The target, a hydrolase from Gammaproteobacteria or one domain of it, had this sequence: MKSPQLIDAHNALVAVIDIQEKLLPAIHNAEQLVERTEWLLNVATDLGVPVWFTEQYPQGLGHTVPALSKHISKANTVEKSHFSAWQSSEFQKMLRITERQQIVLVGMETHVCVLQTALDLKHFGFEVFVVNDAVSSRTPESKQTALARLEREGVHIVNAEMVTFEWLHDSANPKFKHISKTYLR

The starting design was a 91-residue minibinder: ERERRRRARRLAEEMLENGFPFDDDDLDDERSAEVIDALLVLGEESGDPELRFLARLVVFLLEQGMSPERIVRRMRRFFEEFLEERRERRR

Predicted complex (target, then binder):
Amino acid sequence: MKSPQLIDAHNALVAVIDIQEKLLPAIHNAEQLVERTEWLLNVATDLGVPVWFTEQYPQGLGHTVPALSKHISKANTVEKSHFSAWQSSEFQKMLRITERQQIVLVGMETHVCVLQTALDLKHFGFEVFVVNDAVSSRTPESKQTALARLEREGVHIVNAEMVTFEWLHDSANPKFKHISKTYLR
Amino acid sequence: ERERRRRARRLAEEMLENGFPFDDDDLDDERSAEVIDALLVLGEESGDPELRFLARLVVFLLEQGMSPERIVRRMRRFFEEFLEERRERRR
């Protein structure tokens, strides 16, 4: 029996916040943000962890970037106008129907939509994990201020490898050899 | 295929008037598949954005490998909420 503080692949959901075409060019380390996000989504998909996307006003800001398109279906994207994804009734219904209590957040901007989503989720009883190497803002200072605030509020700051190894839990996991060979080398 | 779709349309119309046709304890594989087909028809054919979203939830749960019976059990509450909200909007 593992600690309830570890992320469990059967209780986790990855929410990808607003990695959109017209927002991305202004983001610090945008290329790395996209690469790390794609890496984690590949792992999540291979381990059966559900993935959902949000898009802020996509009519004006474009859709989720093409690099992530293999993880996008018509079924797993929610449009929103609030900065917090929680304020979308569709996002709330998705969380209710999946019954997942550990919410792994990636995306942008760390100090706006990620911050507000994380704090709302924490307030409403979810266990929230923000993936440090898969979130970003226009400046590194805004990101770091947001992460410090989130940590003080009980949101867990993690990185993508921490999430992956916690999901695998045991090197005897039948998926471990595949994940290690494909992603950890 | 055509016959399955016609049955789904009939059930979808009944569900809009009367709610889900089976209690959770009365579900089996066939009944669960029928309710799923009806929810998908409602999302495709009704023009209602809420029904499209509920159908998207059904598709998502299928993609996750959830059994049809579990999907129907989870969707019941959401569909009942939709019907309550729909009645309130039409008044």

The site combined a target helix, bearing Glu90, Lys93, Met94, Arg96, Ile97 and Thr98, with strand residues including Trp52 and Thr77 and loop residues including Pro50, Ser73 to Asn76, and Glu99. The binder met it with its third and fourth helices. All structures and effects described here were computed, with designs judged at the modelled interface, and none was measured. Each design was made by editing the reference, the best binder up to that point.

The first design combined Glu50Lys in helix 3 with Arg74Glu in helix 4. Glu50 had no steady target contact, whereas Arg74 packed against the target's Ile97 and Glu99, hydrogen-bonded to the Ile97 backbone and formed a salt bridge with Glu99. Predicted binding was greatly reduced. Lys50 found no partner, and Glu74 lost the hydrogen bond and faced Glu99 with a like charge. That repulsion was the likelier cause, and a new bridge from binder Arg70 to Glu99 did not compensate.

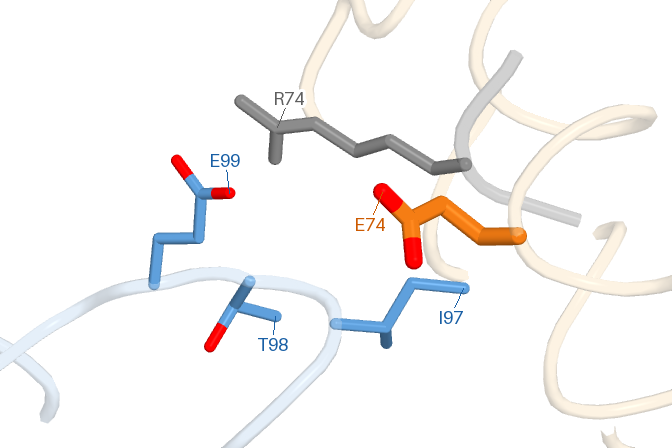
Arg74Glu beside target Ile97, Thr98 and Glu99, with the old side chain gray, the new one orange and target residues blue. In every panel, a dashed line is a polar contact in that particular model; the text goes by what most predictions agree on, which may be fewer bonds.

Phe53Met and Arg77Met came next. Phe53, in helix 3, lay against the target's Glu90 and Lys93, and Arg77, in helix 4, sat near the similarly charged target Arg96. Predicted binding was essentially unchanged, so the reference stayed. Met53 kept the same partners, while Met77 only grazed Arg96. Position 53 apparently did not require an aromatic ring.

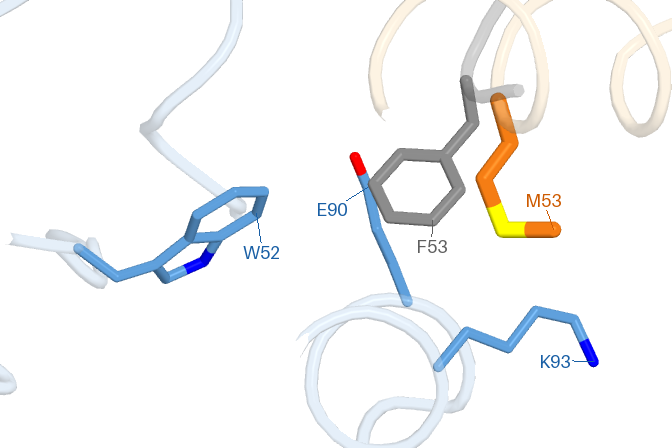
Phe53Met with target Trp52, Glu90 and Lys93.

Arg70Glu reversed the charge of a helix 4 residue that had no lasting contact with the target. The edit was predicted to be helpful, and this design became the reference. Glu70 made no steady contact either, so the contacts did not explain the gain. An effect on overall charge or on the helix itself was possible.

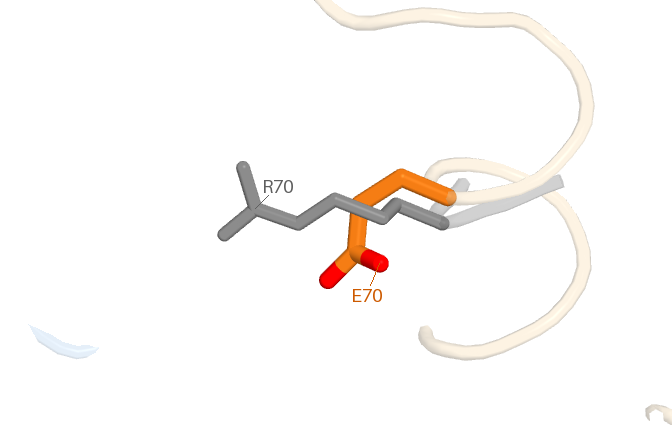
Arg70Glu, with no target residue close enough to draw.

Phe53Glu and Phe78Lys put charges in place of aromatic rings. Phe53 rested on the target's Glu90 and Lys93, and Phe78, in helix 4, covered Lys93, Arg96 and Ile97. Predicted binding fell sharply, and the binder could no longer be placed reliably. Each edit probably removed nonpolar packing while bringing like charges together, Glu53 near target Glu90 and Lys78 near Lys93 and Arg96.

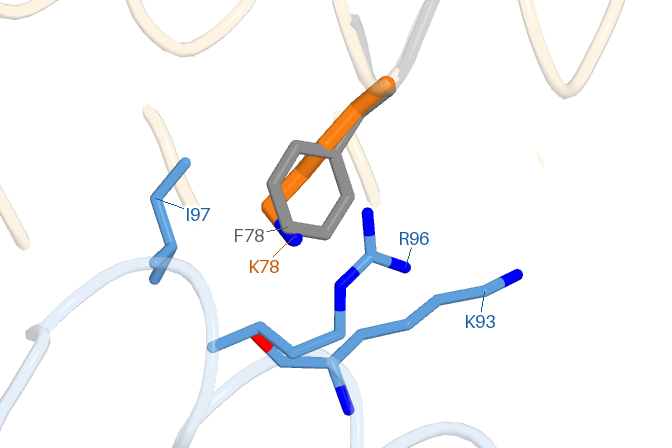
Phe78Lys overlaid on the reference pose, with target Lys93, Arg96 and Ile97.

Ile36Val shortened a helix 2 side chain that did not engage the target. It was predicted to be harmless but brought no gain, and was not kept. Val36 also lacked steady contacts, as expected for a conservative change outside the interface.

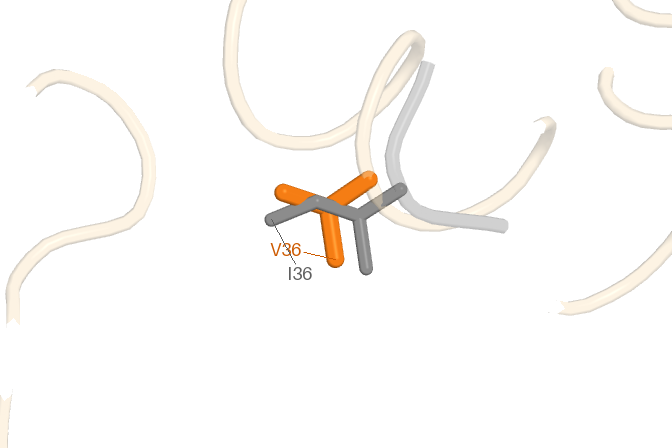
Ile36Val, with no target residue within drawing range.

Another design paired Phe53Gln with Leu61Lys, both in helix 3. Phe53 packed against the target's Glu90 and Lys93, and Leu61 against Ile97. The pair was predicted to be very harmful, leaving no dependable binding geometry. Polar groups presumably suited these packing positions poorly, particularly a charge beside Ile97, though the two effects could not be separated.

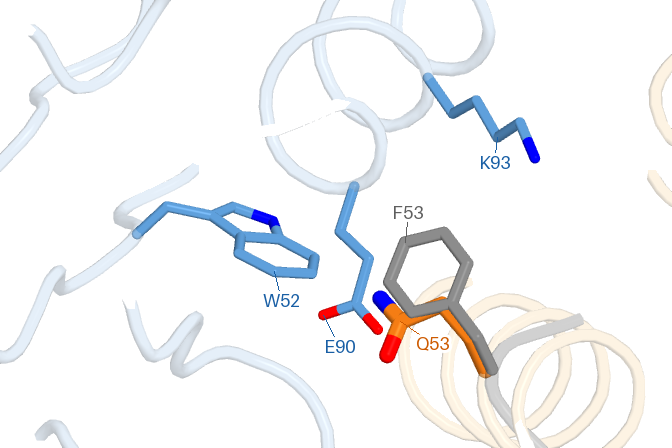
Phe53Gln overlaid on the reference pose, with target Trp52, Glu90 and Lys93.

Phe53Ile was then tried with Arg56Lys. Next to Phe53 and its contacts with target Glu90 and Lys93, Arg56 formed a salt bridge with Glu90 and hydrogen bonds to the target backbone at Lys74 and Thr77. Predicted binding improved, and both edits were carried forward. Ile53 touched only Glu90. Lys56 gave up the Lys74 bond, kept the Thr77 bond and the salt bridge, and added packing against Ala75 and Glu90. Binder Leu57 moved from Ile97 toward Lys93, and Phe60 from Pro50 toward Ala75. The smaller side chains may have let helix 3 settle more closely, but neither could be credited alone.

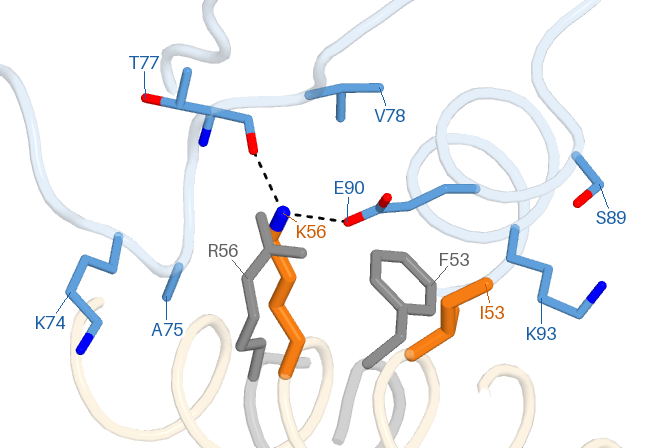
Arg56Lys and Phe53Ile with target Lys74, Ala75, Thr77, Glu90 and Lys93.

Phe60Leu changed the helix 3 residue nestled among the target's Trp52, Ala75, Asn76 and Thr98. This reduced predicted binding. Leu60 kept the other partners but exchanged Thr98 for Met94. The broad, flat ring probably filled this space better than a smaller, branched side chain.

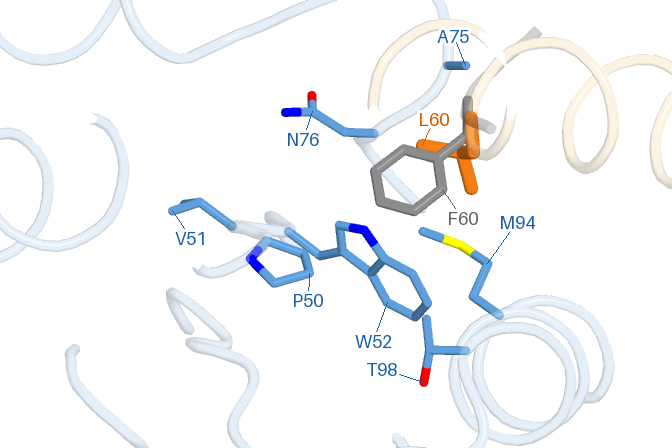
Phe60Leu among target Trp52, Ala75, Asn76, Met94 and Thr98.

Glu50Asp accompanied Arg74Gln. In the current reference, Glu50 formed a salt bridge with target Lys93, while Arg74 still held Glu99 and the Ile97 backbone. Together the edits were predicted to be harmful. Asp50, apparently too short, lost Lys93, and Gln74 retained only packing against Ile97. A new hydrogen bond from binder Arg77 to the target's Arg96 backbone did not seem to offset the lost charge pairs.

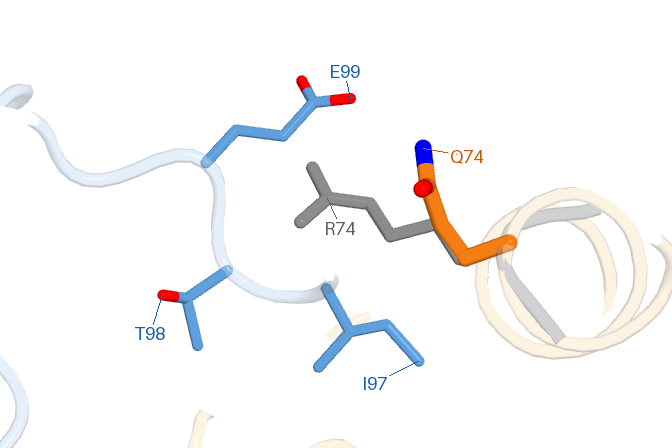
Arg74Gln with target Ile97, Thr98 and Glu99.

Lys56Asn and Phe78Asp altered both contact helices. Lys56 linked the target's Ala75, Thr77 and Glu90, and Phe78 lay over Lys93, Arg96 and Ile97. Predicted binding dropped steeply. Asn56 merely brushed its surroundings, probably lacking the reach and charge of lysine. Asp78 still touched Ile97 and bridged to Arg96, but binder Glu81 lost its own bridge to that residue, so the design traded one charge pair for another while shedding nonpolar surface.

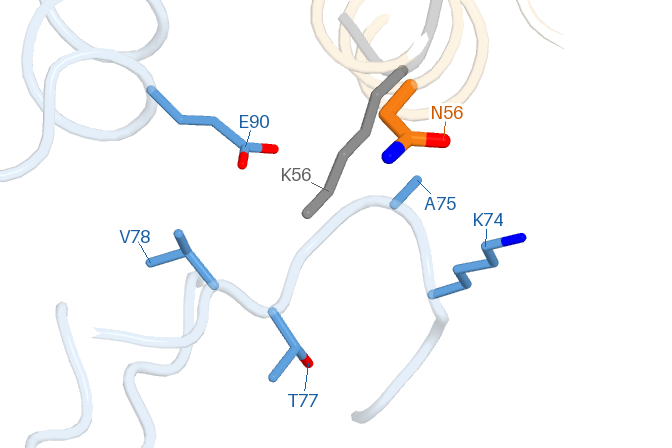
Lys56Asn with target Lys74, Ala75, Thr77 and Glu90.

Gln64Leu and Phe78Leu followed. Gln64, in helix 3, rested against the target's Pro50, and Phe78 against Lys93, Arg96 and Ile97. Predicted binding was improved, making this design the reference. Leu64 offered Pro50 a nonpolar partner, and Leu78 kept Lys93 and Ile97 while releasing Arg96. Binder Leu57 regained Ile97 and Phe60 gained Met94, although Arg74 stopped packing against Ile97. A closer hydrophobic fit was a plausible reason, with each edit's share unknown.

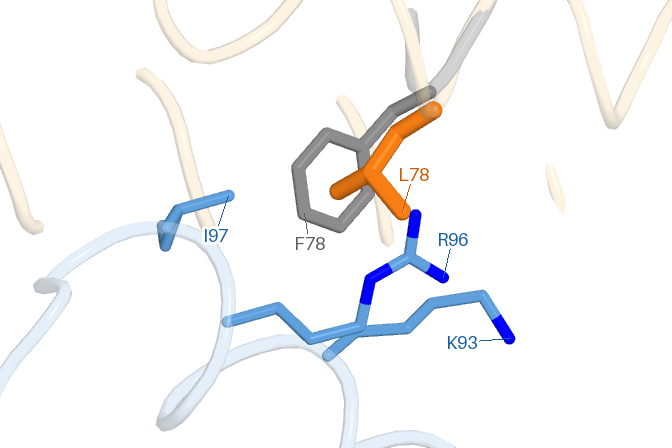
Phe78Leu with target Lys93, Arg96 and Ile97.

Lys56Glu was combined with Glu63Asp. Lys56 paired with the target's Glu90 and Thr77 backbone, and Glu63, further along helix 3, now hydrogen-bonded to target Ser73. The combination greatly reduced predicted binding. Glu56 lost those interactions and brought a negative charge near Glu90, while the shorter Asp63 scarcely reached Ser73. Turning attraction into repulsion probably cost the most.

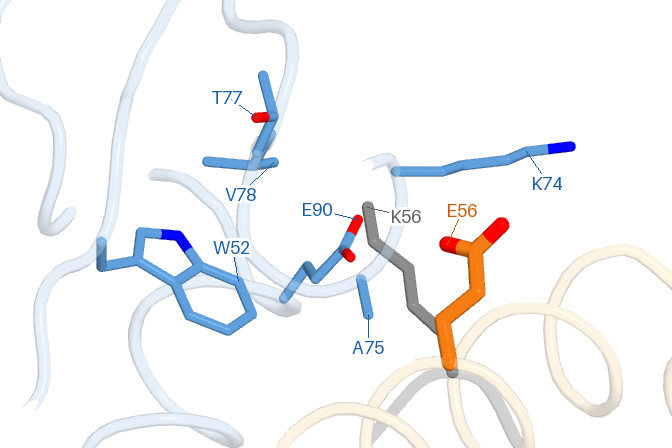
Lys56Glu with target Lys74, Ala75, Thr77 and Glu90.

Glu50Tyr and Leu61Met replaced, respectively, the salt-bridge partner of target Lys93 and a residue packed against target Ile97. This design showed reduced predicted binding. Tyr50 lay against Lys93 without a charge to pair with it, and Met61 still touched Ile97. The missing bridge was the more visible loss, though the flexible methionine may also have fitted less well.

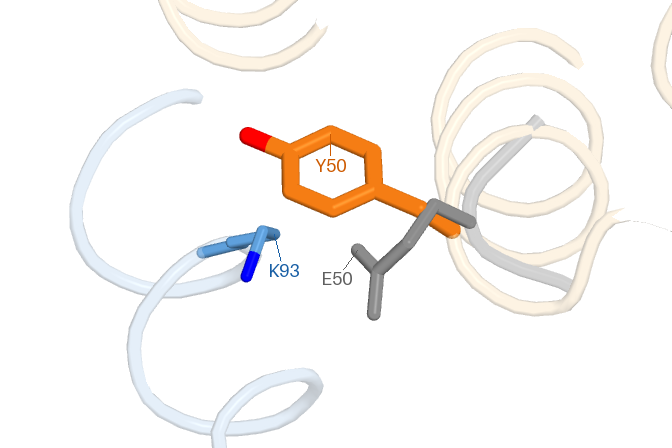
Glu50Tyr beside target Lys93.

Glu63Lys reversed the charge of the residue hydrogen-bonded to the target's Ser73. The edit was predicted to be harmful. Lys63 made only glancing contact with Ser73. Lysine has the length but cannot accept a hydrogen bond, so this result and the earlier aspartate suggested a need for an acceptor with glutamate's reach.

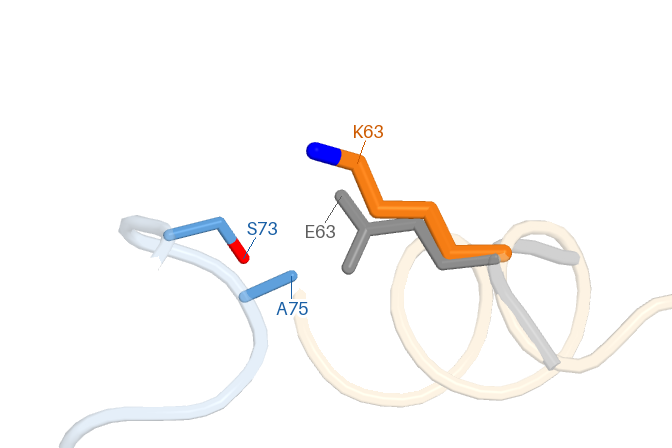
Glu63Lys with target Ser73 and Ala75.

Leu57Arg and Leu78Asp introduced charges at the center of the interface. Leu57, in helix 3, touched the target's Trp52, Lys93, Met94 and Ile97, and Leu78 shared Lys93 and Ile97. Predicted binding was much reduced. Arg57 lost Trp52 and set its positive charge near Lys93, while Asp78 exchanged its packing for a bridge to Arg96. Binder Glu50 also lost its bridge to Lys93, and Lys56 its packing against Glu90. Disruption of the hydrophobic cluster was the likely explanation.

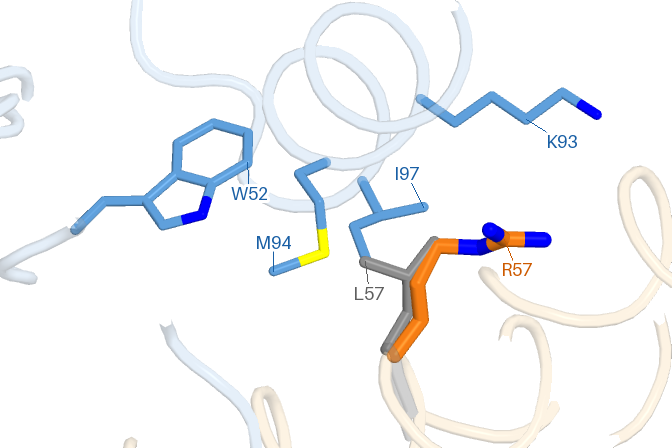
Leu57Arg among target Trp52, Lys93, Met94 and Ile97.

Glu50Trp was paired with Val59Met in helix 3. Glu50 bridged to the target's Lys93, and Val59 sat against Ala75. These edits lowered predicted binding. Trp50 packed against Lys93, and Met59, despite its length, hardly touched Ala75. As with tyrosine, an aromatic ring seemed a poor substitute for the charge pair, but the lost valine contact could also have mattered.

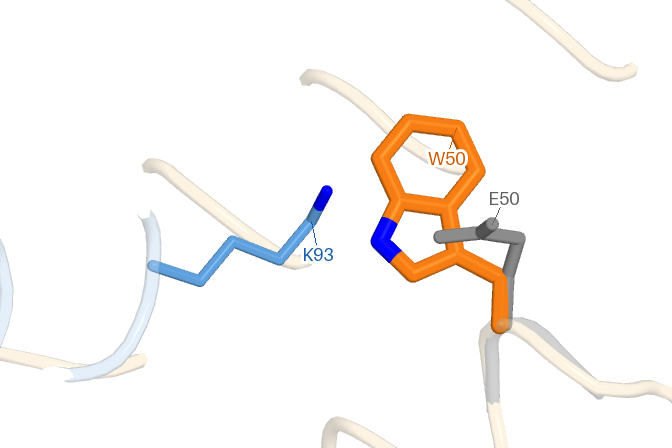
Glu50Trp beside target Lys93.

Lys56Tyr placed an aromatic ring where lysine had engaged the target's Ala75, Thr77 backbone and Glu90. It was predicted to be severely harmful, and no trustworthy arrangement of the complex emerged. This single edit showed how sensitive the position was. Like asparagine and glutamate, tyrosine could not form the salt bridge, and its bulk may have added crowding.

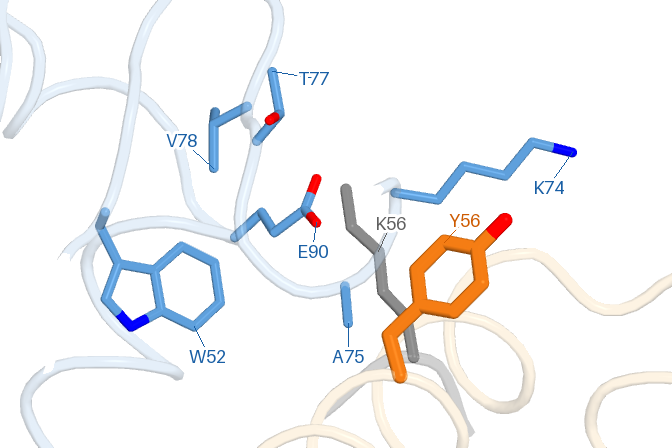
Lys56Tyr with target Trp52, Lys74, Ala75, Thr77 and Glu90.

The best design overall carried Phe53Ile, Arg56Lys, Gln64Leu, Arg70Glu and Phe78Leu. Its interface was modelled with confidence, and its predicted binding was greatly improved over the start. Its sequence was: ERERRRRARRLAEEMLENGFPFDDDDLDDERSAEVIDALLVLGEESGDPELRILAKLVVFLLELGMSPEEIVRRMRRLFEEFLEERRERRR

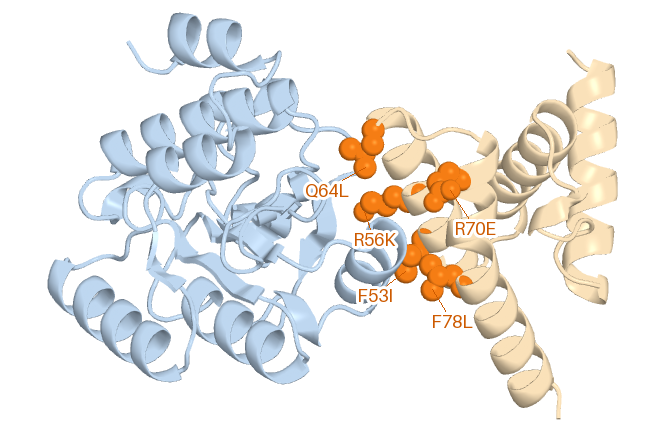
The final complex, with the target pale blue, the binder pale orange and side chains differing from the start as orange spheres.

The predictions favored a hydrophobic center on the binder: Leu57, Leu61 and Leu78 around the target's Met94 and Ile97, and the ring of Phe60 beside Trp52. Nonpolar residues also suited its margins, with Ile53 on target Glu90, Val59 on Ala75 and Leu64 on Pro50. Around these, the models favored long side chains that complemented the target: Lys56 for Glu90 and the Thr77 backbone, Arg74 for Glu99 and the nearby backbone, Glu50 for Lys93, Glu81 for Arg96, and Glu63 for Ser73. Glu70 was preferred without an evident contact.

Because many edits came in pairs, the clearest individual evidence concerned binder positions 56, 60, 63 and 70. The predictions argued against losing the positive charge at 56 or 74, shrinking the ring at 60, and shortening or replacing the glutamates at 50 and 63. They also disfavored polar or charged residues at 53, 57, 61 and 78, even where a new salt bridge formed.